# Side-chain replacements in a minibinder against ribosomal protein S18-alanine N-acetyltransferase

The target is ribosomal protein S18-alanine N-acetyltransferase from Anaerolineae.

Target sequence: MTQPIPFKIIPLTIEDLPAAAAIETAAYATHPPQRDYQRELNSDLAHYLALRVLFTTLYDSPSDSSLAKLVGVAGFWLLADEIHVVTIAVEPHWKGLGLGEWLFIALLEAGQAAGGQIATLEVRPSNRSALSLYRKYGFEETGRRKAYYPDNEDALILTTPPLADPAYQAFLAAQKIELRQKLSKIEIDQFL

Starting binder sequence: GISFEMRFAFDRFLRLADKLLKEGGIDIEVNAKPESKEEFREYLKRIVPPEMFKLLDKILDGIN

This is the structural model for those sequences.
């Protein structure tokens, strides 16, 4: 039986779209994506996850839906057997707590459950925090695109080993256990 | 023109197409800069075998 944590990851809903766009704008401040979430949610390829924080322990009104605040969004496209990570963003005031990593594991698991055998993505070489996360999760450079982004920065193409590899699955499971213990100790009331 | 988000989508699809061609024993460079989904579809139709095109076309229909 797993220890409860005050964070939940569920599929992104149409009602979440304004908040999801605001999170991406804040997280990618210099280069926010121009994403049409509604069109993507209508596509069979795109899968988006919502990271929510639950503040229900602070109020006597269990019906107050404002207590389940959206604080992160992640998304992938499933192209044949490839999980193409298209975004992972956490609201800036919630960064540094392991939530991005928690959401990223959930994305990989959701993609694998949807039929993905490997995950791949594009990343700016200048995005050091994202590169650190991807390298930790076994992503390796498999390509590079010159002048890929609108400001002419190159993109690194990073790809995982096969997700079904037992050693990789054991690594993910160990990371989930460690992260759940860390997340269970967060005092969320200080973020009100 | 087309948005950068659409160009990113086409690049992801080109990488998939290149991978599938190489796995099928076809060693040609897949390189295109389409300005529309229809232009890209016609490019793929010319360079891939018909059965592979049917698979790729179904996947392409899921892209805006």

All structures and changes in binding described here are computed predictions, and none has been checked by experiment.

## R15K

Can lysine stand in for R15 in the binder's first helix?

Result: R15K is predicted to bind worse than the starting design, which remains the parent sequence. Arginine forms a salt bridge with target E122 and rests against I157, despite the nearby positive charge of target R145. The variant cannot be placed reliably, so its contacts offer no explanation.

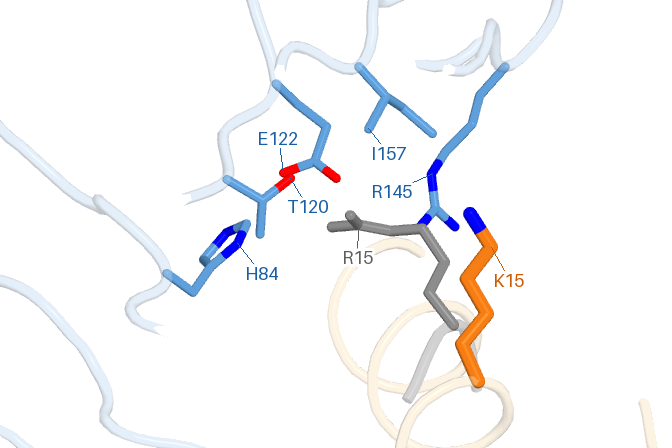
R15K beside target H84, T120, E122, R145 and I157, with the old side chain gray, the new one orange and target residues blue. Each close-up shows one of several predicted models, with close polar atoms joined by dashes; the description keeps to bonds found in a majority of the models.

## F13V

What happens when F13, in the same helix, shrinks to valine?

Result: F13V ranks far higher and becomes the parent sequence. Both side chains only graze target L79, so direct contact does not explain the gain. Elsewhere, binder R15 now packs against target E122, and binder K19 loses its salt bridge to target D81. The smaller residue may let the helix settle differently.

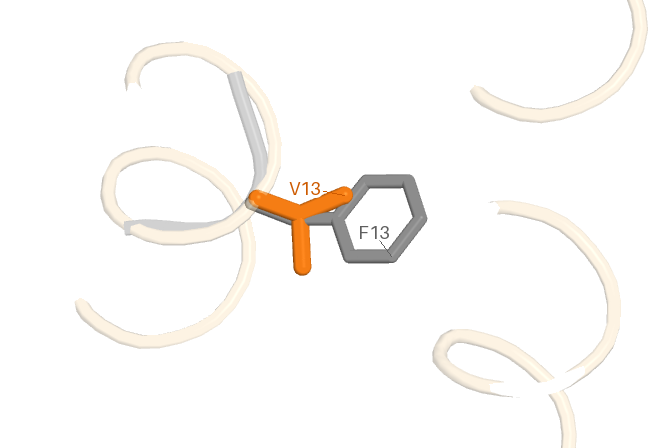
F13V, with no target residue near enough to be drawn.

## L16M

How does methionine compare with leucine at binder position 16?

Result: L16M is a far poorer predicted binder and is dropped. Methionine keeps leucine's contacts with target L79 and A80 and also reaches E82, so no missing contact at this position accounts for the decline. Branched leucine may fit this surface better than a more flexible chain.

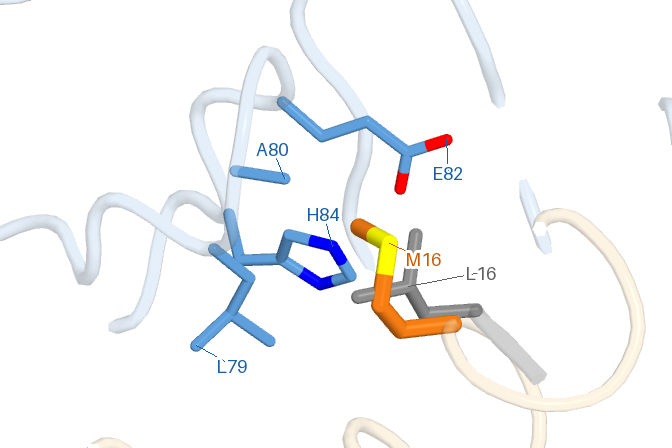
L16M with target L79, A80, E82 and H84.

## E5K

What does reversing the charge of E5, early in the binder's first helix, do?

Result: With E5K the modelled interaction gets much weaker, and glutamate stays. It lies against target Q34 and hydrogen-bonds to that residue's backbone. The lysine variant has no dependable bound model, leaving the cause uncertain.

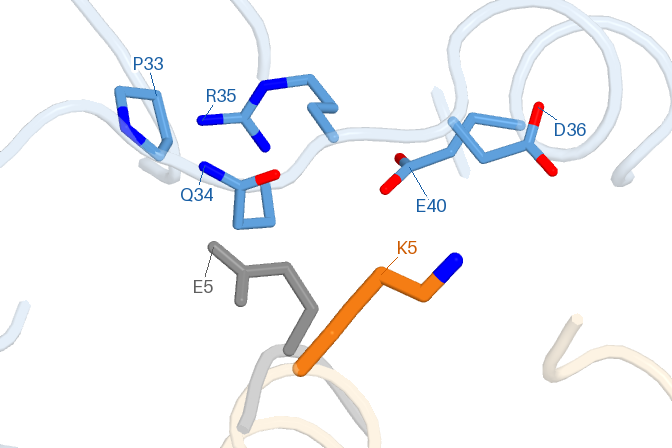
E5K near target P33, Q34, R35, D36 and E40.

## E5Y/F8V

What if binder E5 becomes tyrosine while F8, a helical turn away, becomes valine?

Result: E5Y/F8V is predicted to bind better, and both replacements join F13V in the parent sequence. Position 5 leaves target Q34 to lie against R39, E40 and W77, a mixed surface that could suit an aromatic ring with a polar tip. Valine keeps the contact with target Y148 but gives up Y149, while binder F4 gains contact with both. Neither replacement can be credited separately.

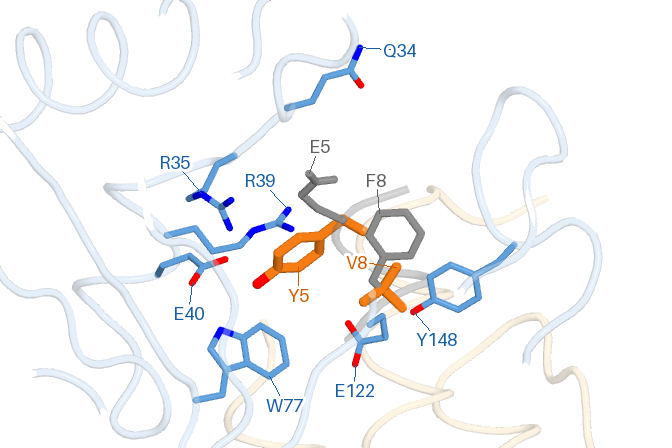
E5Y/F8V among target Q34, R35, R39, E40, W77, E122 and Y148.

## K19R

Does it matter whether lysine or arginine occupies position 19 of the binder's first helix?

Result: K19R scores above the parent sequence and is carried forward. Both residues form salt bridges with target D81 and E82, but arginine also packs against target I118. Its longer side chain plausibly adds contact while preserving the charge pairing.

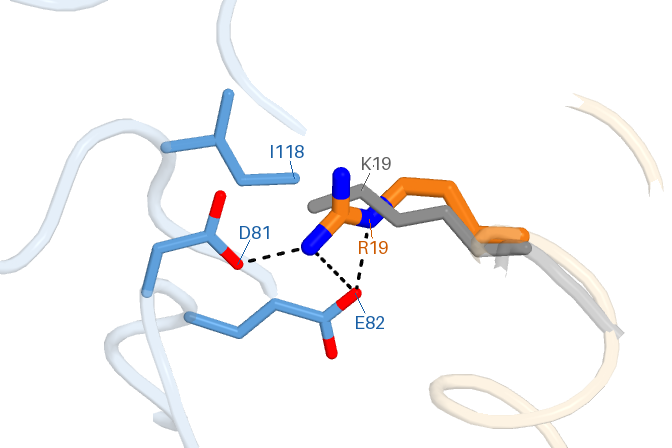
K19R with target D81, E82 and I118.

## R12Y

How does the binder fare with tyrosine in place of R12, midway along its first helix?

Result: R12Y ranks far lower, so arginine is retained. Both residues touch target W77 and H84. Tyrosine adds contact with target E82, including a hydrogen bond to its backbone, but forfeits the salt bridge to E122. That charge pair appears to be worth more than what the neutral ring supplies.

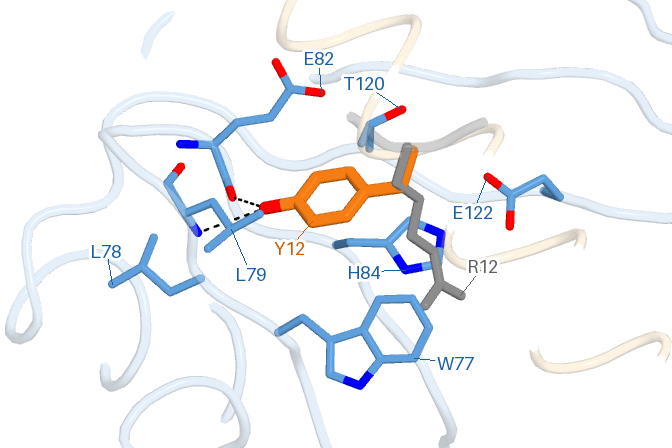
R12Y amid target W77, L78, L79, E82, H84, T120 and E122.

## I59N/I63A

What follows when binder I59, in the third helix, becomes asparagine and I63, in the loop beyond, becomes alanine?

Result: I59N/I63A is predicted to bind far worse and is set aside. The isoleucines together cover target L45, L79 and W77. Asparagine still touches L45 and hydrogen-bonds to target S43, while alanine merely brushes target R39. Uncovering the hydrophobic patch is a likely cause, though each replacement's share is unknown.

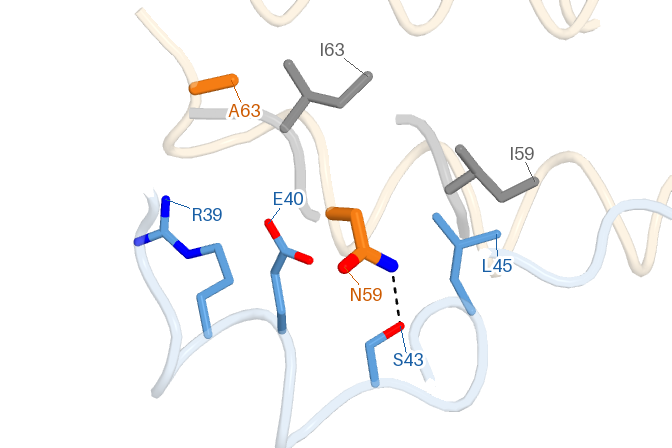
I59N/I63A, with the old binder overlaid on the new pose, near target R39, E40, S43 and L45.

## N31E/V48L

What is the effect of two replacements in the binder's loops, N31E and V48L?

Result: The variant ranks about level with the parent sequence, and neither replacement is kept. These positions make no lasting contact with the target before or after, which fits the unchanged prediction.

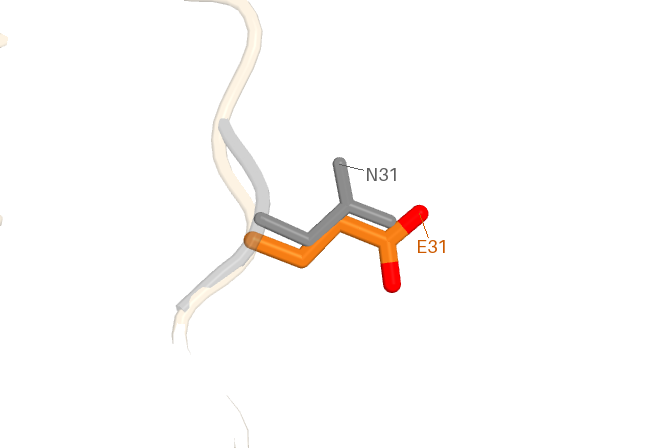
N31E, with no target residue within drawing range.

## V8W

How does tryptophan perform at binder position 8, now a valine?

Result: V8W is a poorer predicted binder, and valine remains. Valine touches only target Y148, whereas tryptophan also reaches W77 and V86 and hydrogen-bonds to E122. However, binder R12 loses its packing against target E122. The large ring may crowd that arginine, offsetting the added contacts.

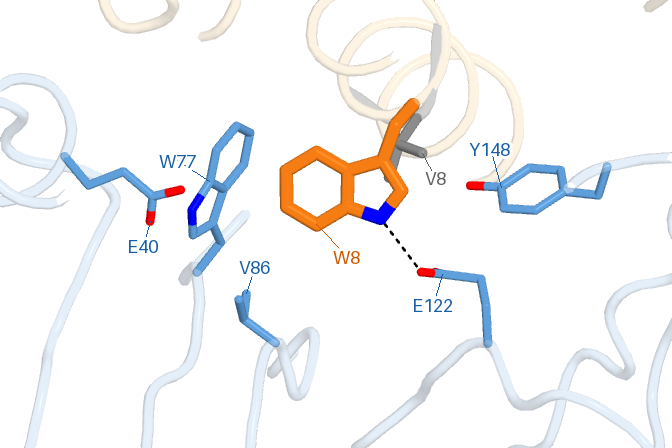
V8W with target E40, W77, V86, E122 and Y148.

## I63N

What happens when binder I63 alone changes, to asparagine?

Result: The modelled interaction gets weaker with I63N, which is not adopted. Asparagine sits against target L45 and W77 just as isoleucine does. The difference is probably chemical, since a polar amide gains little by leaving water for a nonpolar surface.

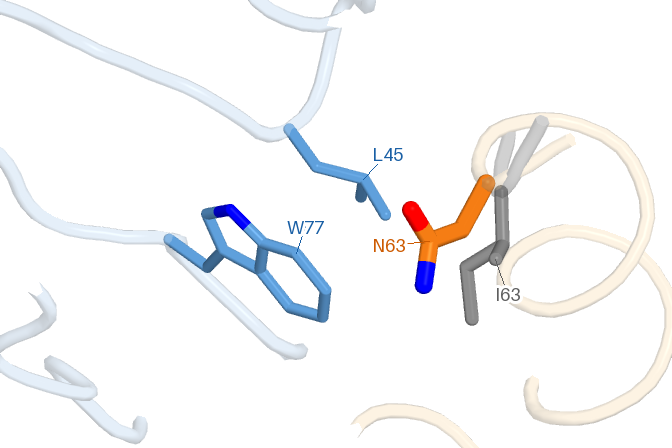
I63N beside target L45 and W77.

## I63R

And if the same binder position takes arginine?

Result: I63R scores far below the parent sequence and is discarded. The target partners are again L45 and W77. Arginine can lie along them, but bringing a full charge to this hydrophobic patch may cost even more than bringing an amide.

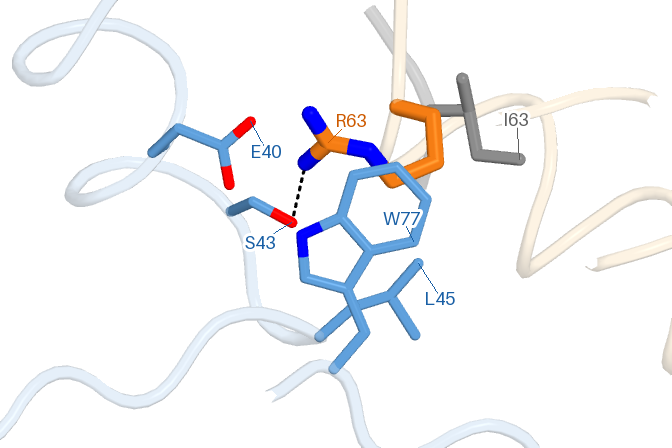
I63R near target E40, S43, L45 and W77.

## D11G/I63L

What comes of pairing glycine at binder position 11 with leucine at 63?

Result: D11G/I63L is predicted to bind worse, leaving the parent sequence unchanged. Leucine preserves the contacts with target L45 and W77. Glycine loses aspartate's salt bridge to target R145 and its contact with Y148, and could also loosen the first helix. D11G therefore seems the likelier cause, although the pair does not isolate it.

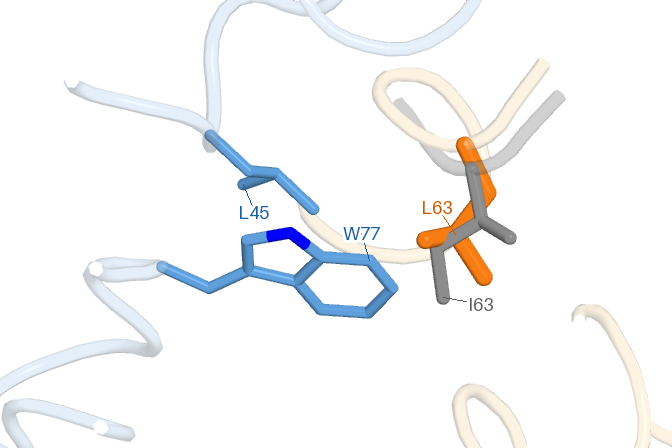
I63L with target L45 and W77.

## I63V

How does valine, one carbon smaller, compare with binder I63?

Result: I63V is predicted to bind about as well, and isoleucine stays. Valine only skims target L45 and W77, and binder I59 loses its contact with L45. Given the asparagine and arginine variants, nonpolar character seems to matter more at position 63 than close packing.

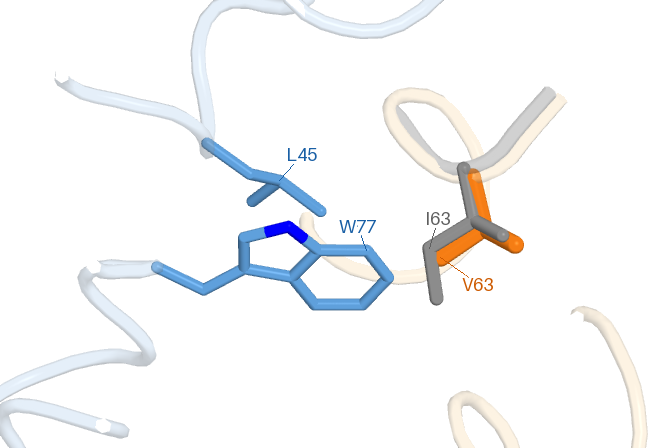
I63V next to target L45 and W77.

## L16K/R19L

What if the binder carries a positive charge at position 16 and leucine at 19?

Result: L16K/R19L ranks much lower and is not kept. Lysine forms salt bridges with target D81 and E82 but abandons leucine's contacts with L79 and A80. Leucine at 19 hardly reaches target E82, losing arginine's salt bridges and its contact with I118. Relocating the charge apparently cannot make up for the lost packing, though the two effects are not separated.

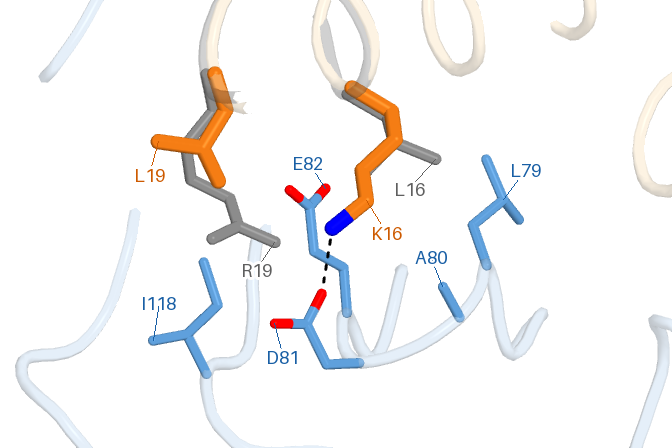
L16K/R19L among target L79, A80, D81, E82 and I118.

## R7Q

What does neutral glutamine do in place of R7 in the binder's first helix?

Result: R7Q leaves the modelled interaction about the same and is not carried forward. Arginine makes only glancing contact with target Y148, and glutamine has no consistent partner, suggesting that this position contributes little to the interface.

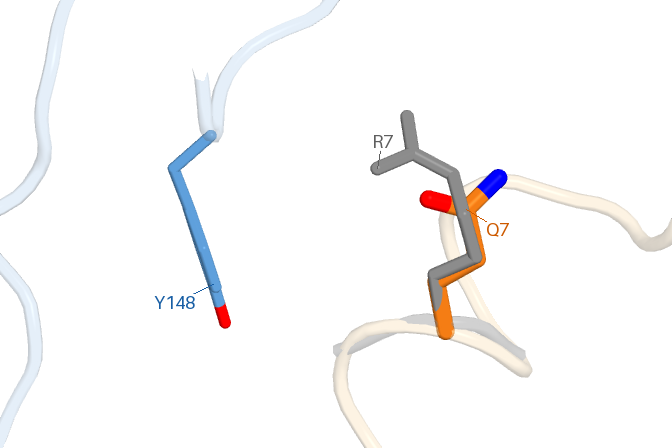
R7Q near target Y148.

## F40L

How does the design respond to leucine in place of F40, in the binder's second helix?

Result: F40L scores roughly even with the parent sequence, which stands. Neither side chain holds a contact with the target, so a nonpolar exchange here may simply leave the binding face much as it is.

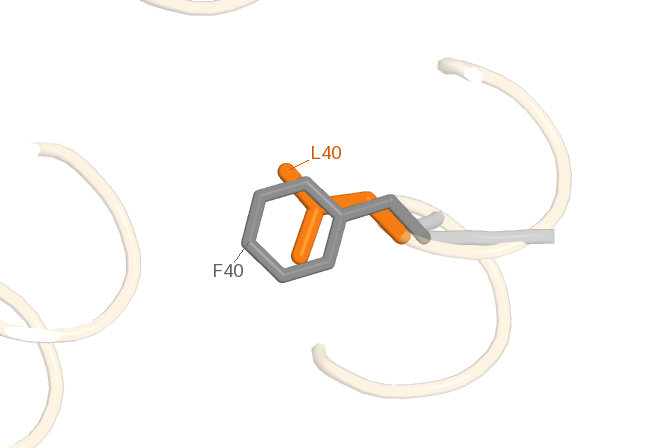
F40L, with no target residue close enough to show.

## R15N

Can a short, neutral asparagine serve in place of binder R15?

Result: R15N is a much poorer predicted binder, and arginine stays. Asparagine hydrogen-bonds to target R145 and removes the like-charge pairing, but loses the salt bridge with E122 and the contact with I157. Binder D11 also loses its salt bridge to R145. Since lysine ranks lower too, this site probably favors arginine's reach and shape as well as its charge.

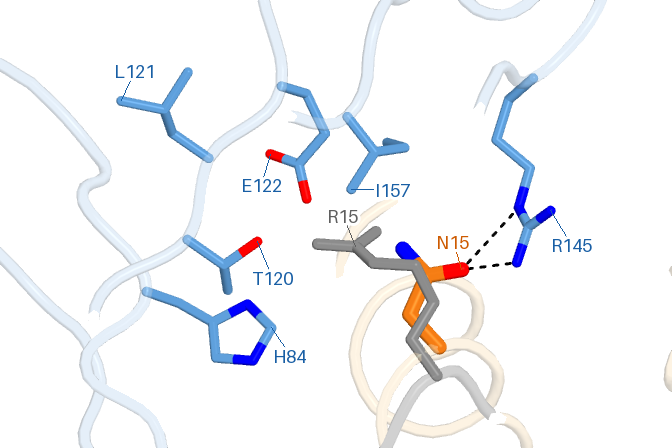
R15N with target H84, T120, L121, E122, R145 and I157.

## E5Y/F8V/F13V/K19R

Which design ranks highest overall?

The binder carrying E5Y/F8V/F13V/K19R does. It is predicted to bind far better than the starting design, and its interface is modelled with confidence.

Final sequence: GISFYMRVAFDRVLRLADRLLKEGGIDIEVNAKPESKEEFREYLKRIVPPEMFKLLDKILDGIN

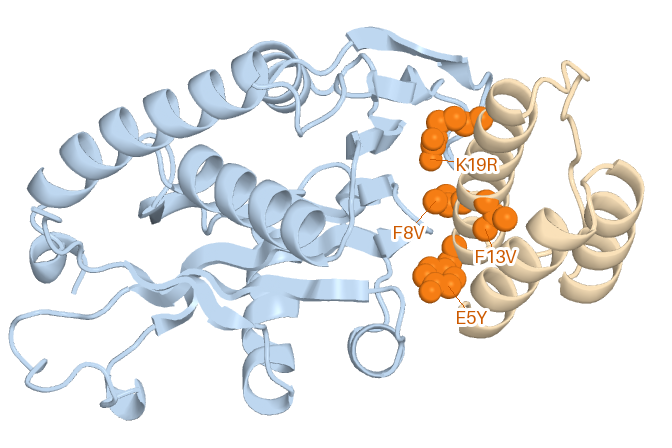
The whole final complex, with the target pale blue, the binder pale orange and side chains that differ from the start as orange spheres.

What does this target want from a binder?

The predictions favor a first helix that combines charge pairing with packing. That means arginines at binder positions 12 and 15 for target E122, another at 19 for target D81, E82 and I118, and probably aspartate at 11 for target R145. Along the same helix, binder L16 covers target L79 and A80, binder Y5 and A9 meet target W77, and binder F4 and V8 rest on the loop around target Y148. The support for Y5 and V8 over the starting residues is joint. Valine is strongly preferred to phenylalanine at 13, despite scant contact.

Near the binder's C terminus, the predictions favor nonpolar residues at 59 and 63 over target L45, L79 and W77, with isoleucine and valine about equal at 63.

They disfavor lysine at binder position 5, tryptophan at 8, tyrosine at 12, lysine or asparagine at 15, methionine at 16, moving the positive charge from 19 to 16, and polar or charged residues at 63. Touching more of the target does not by itself make a better predicted binder.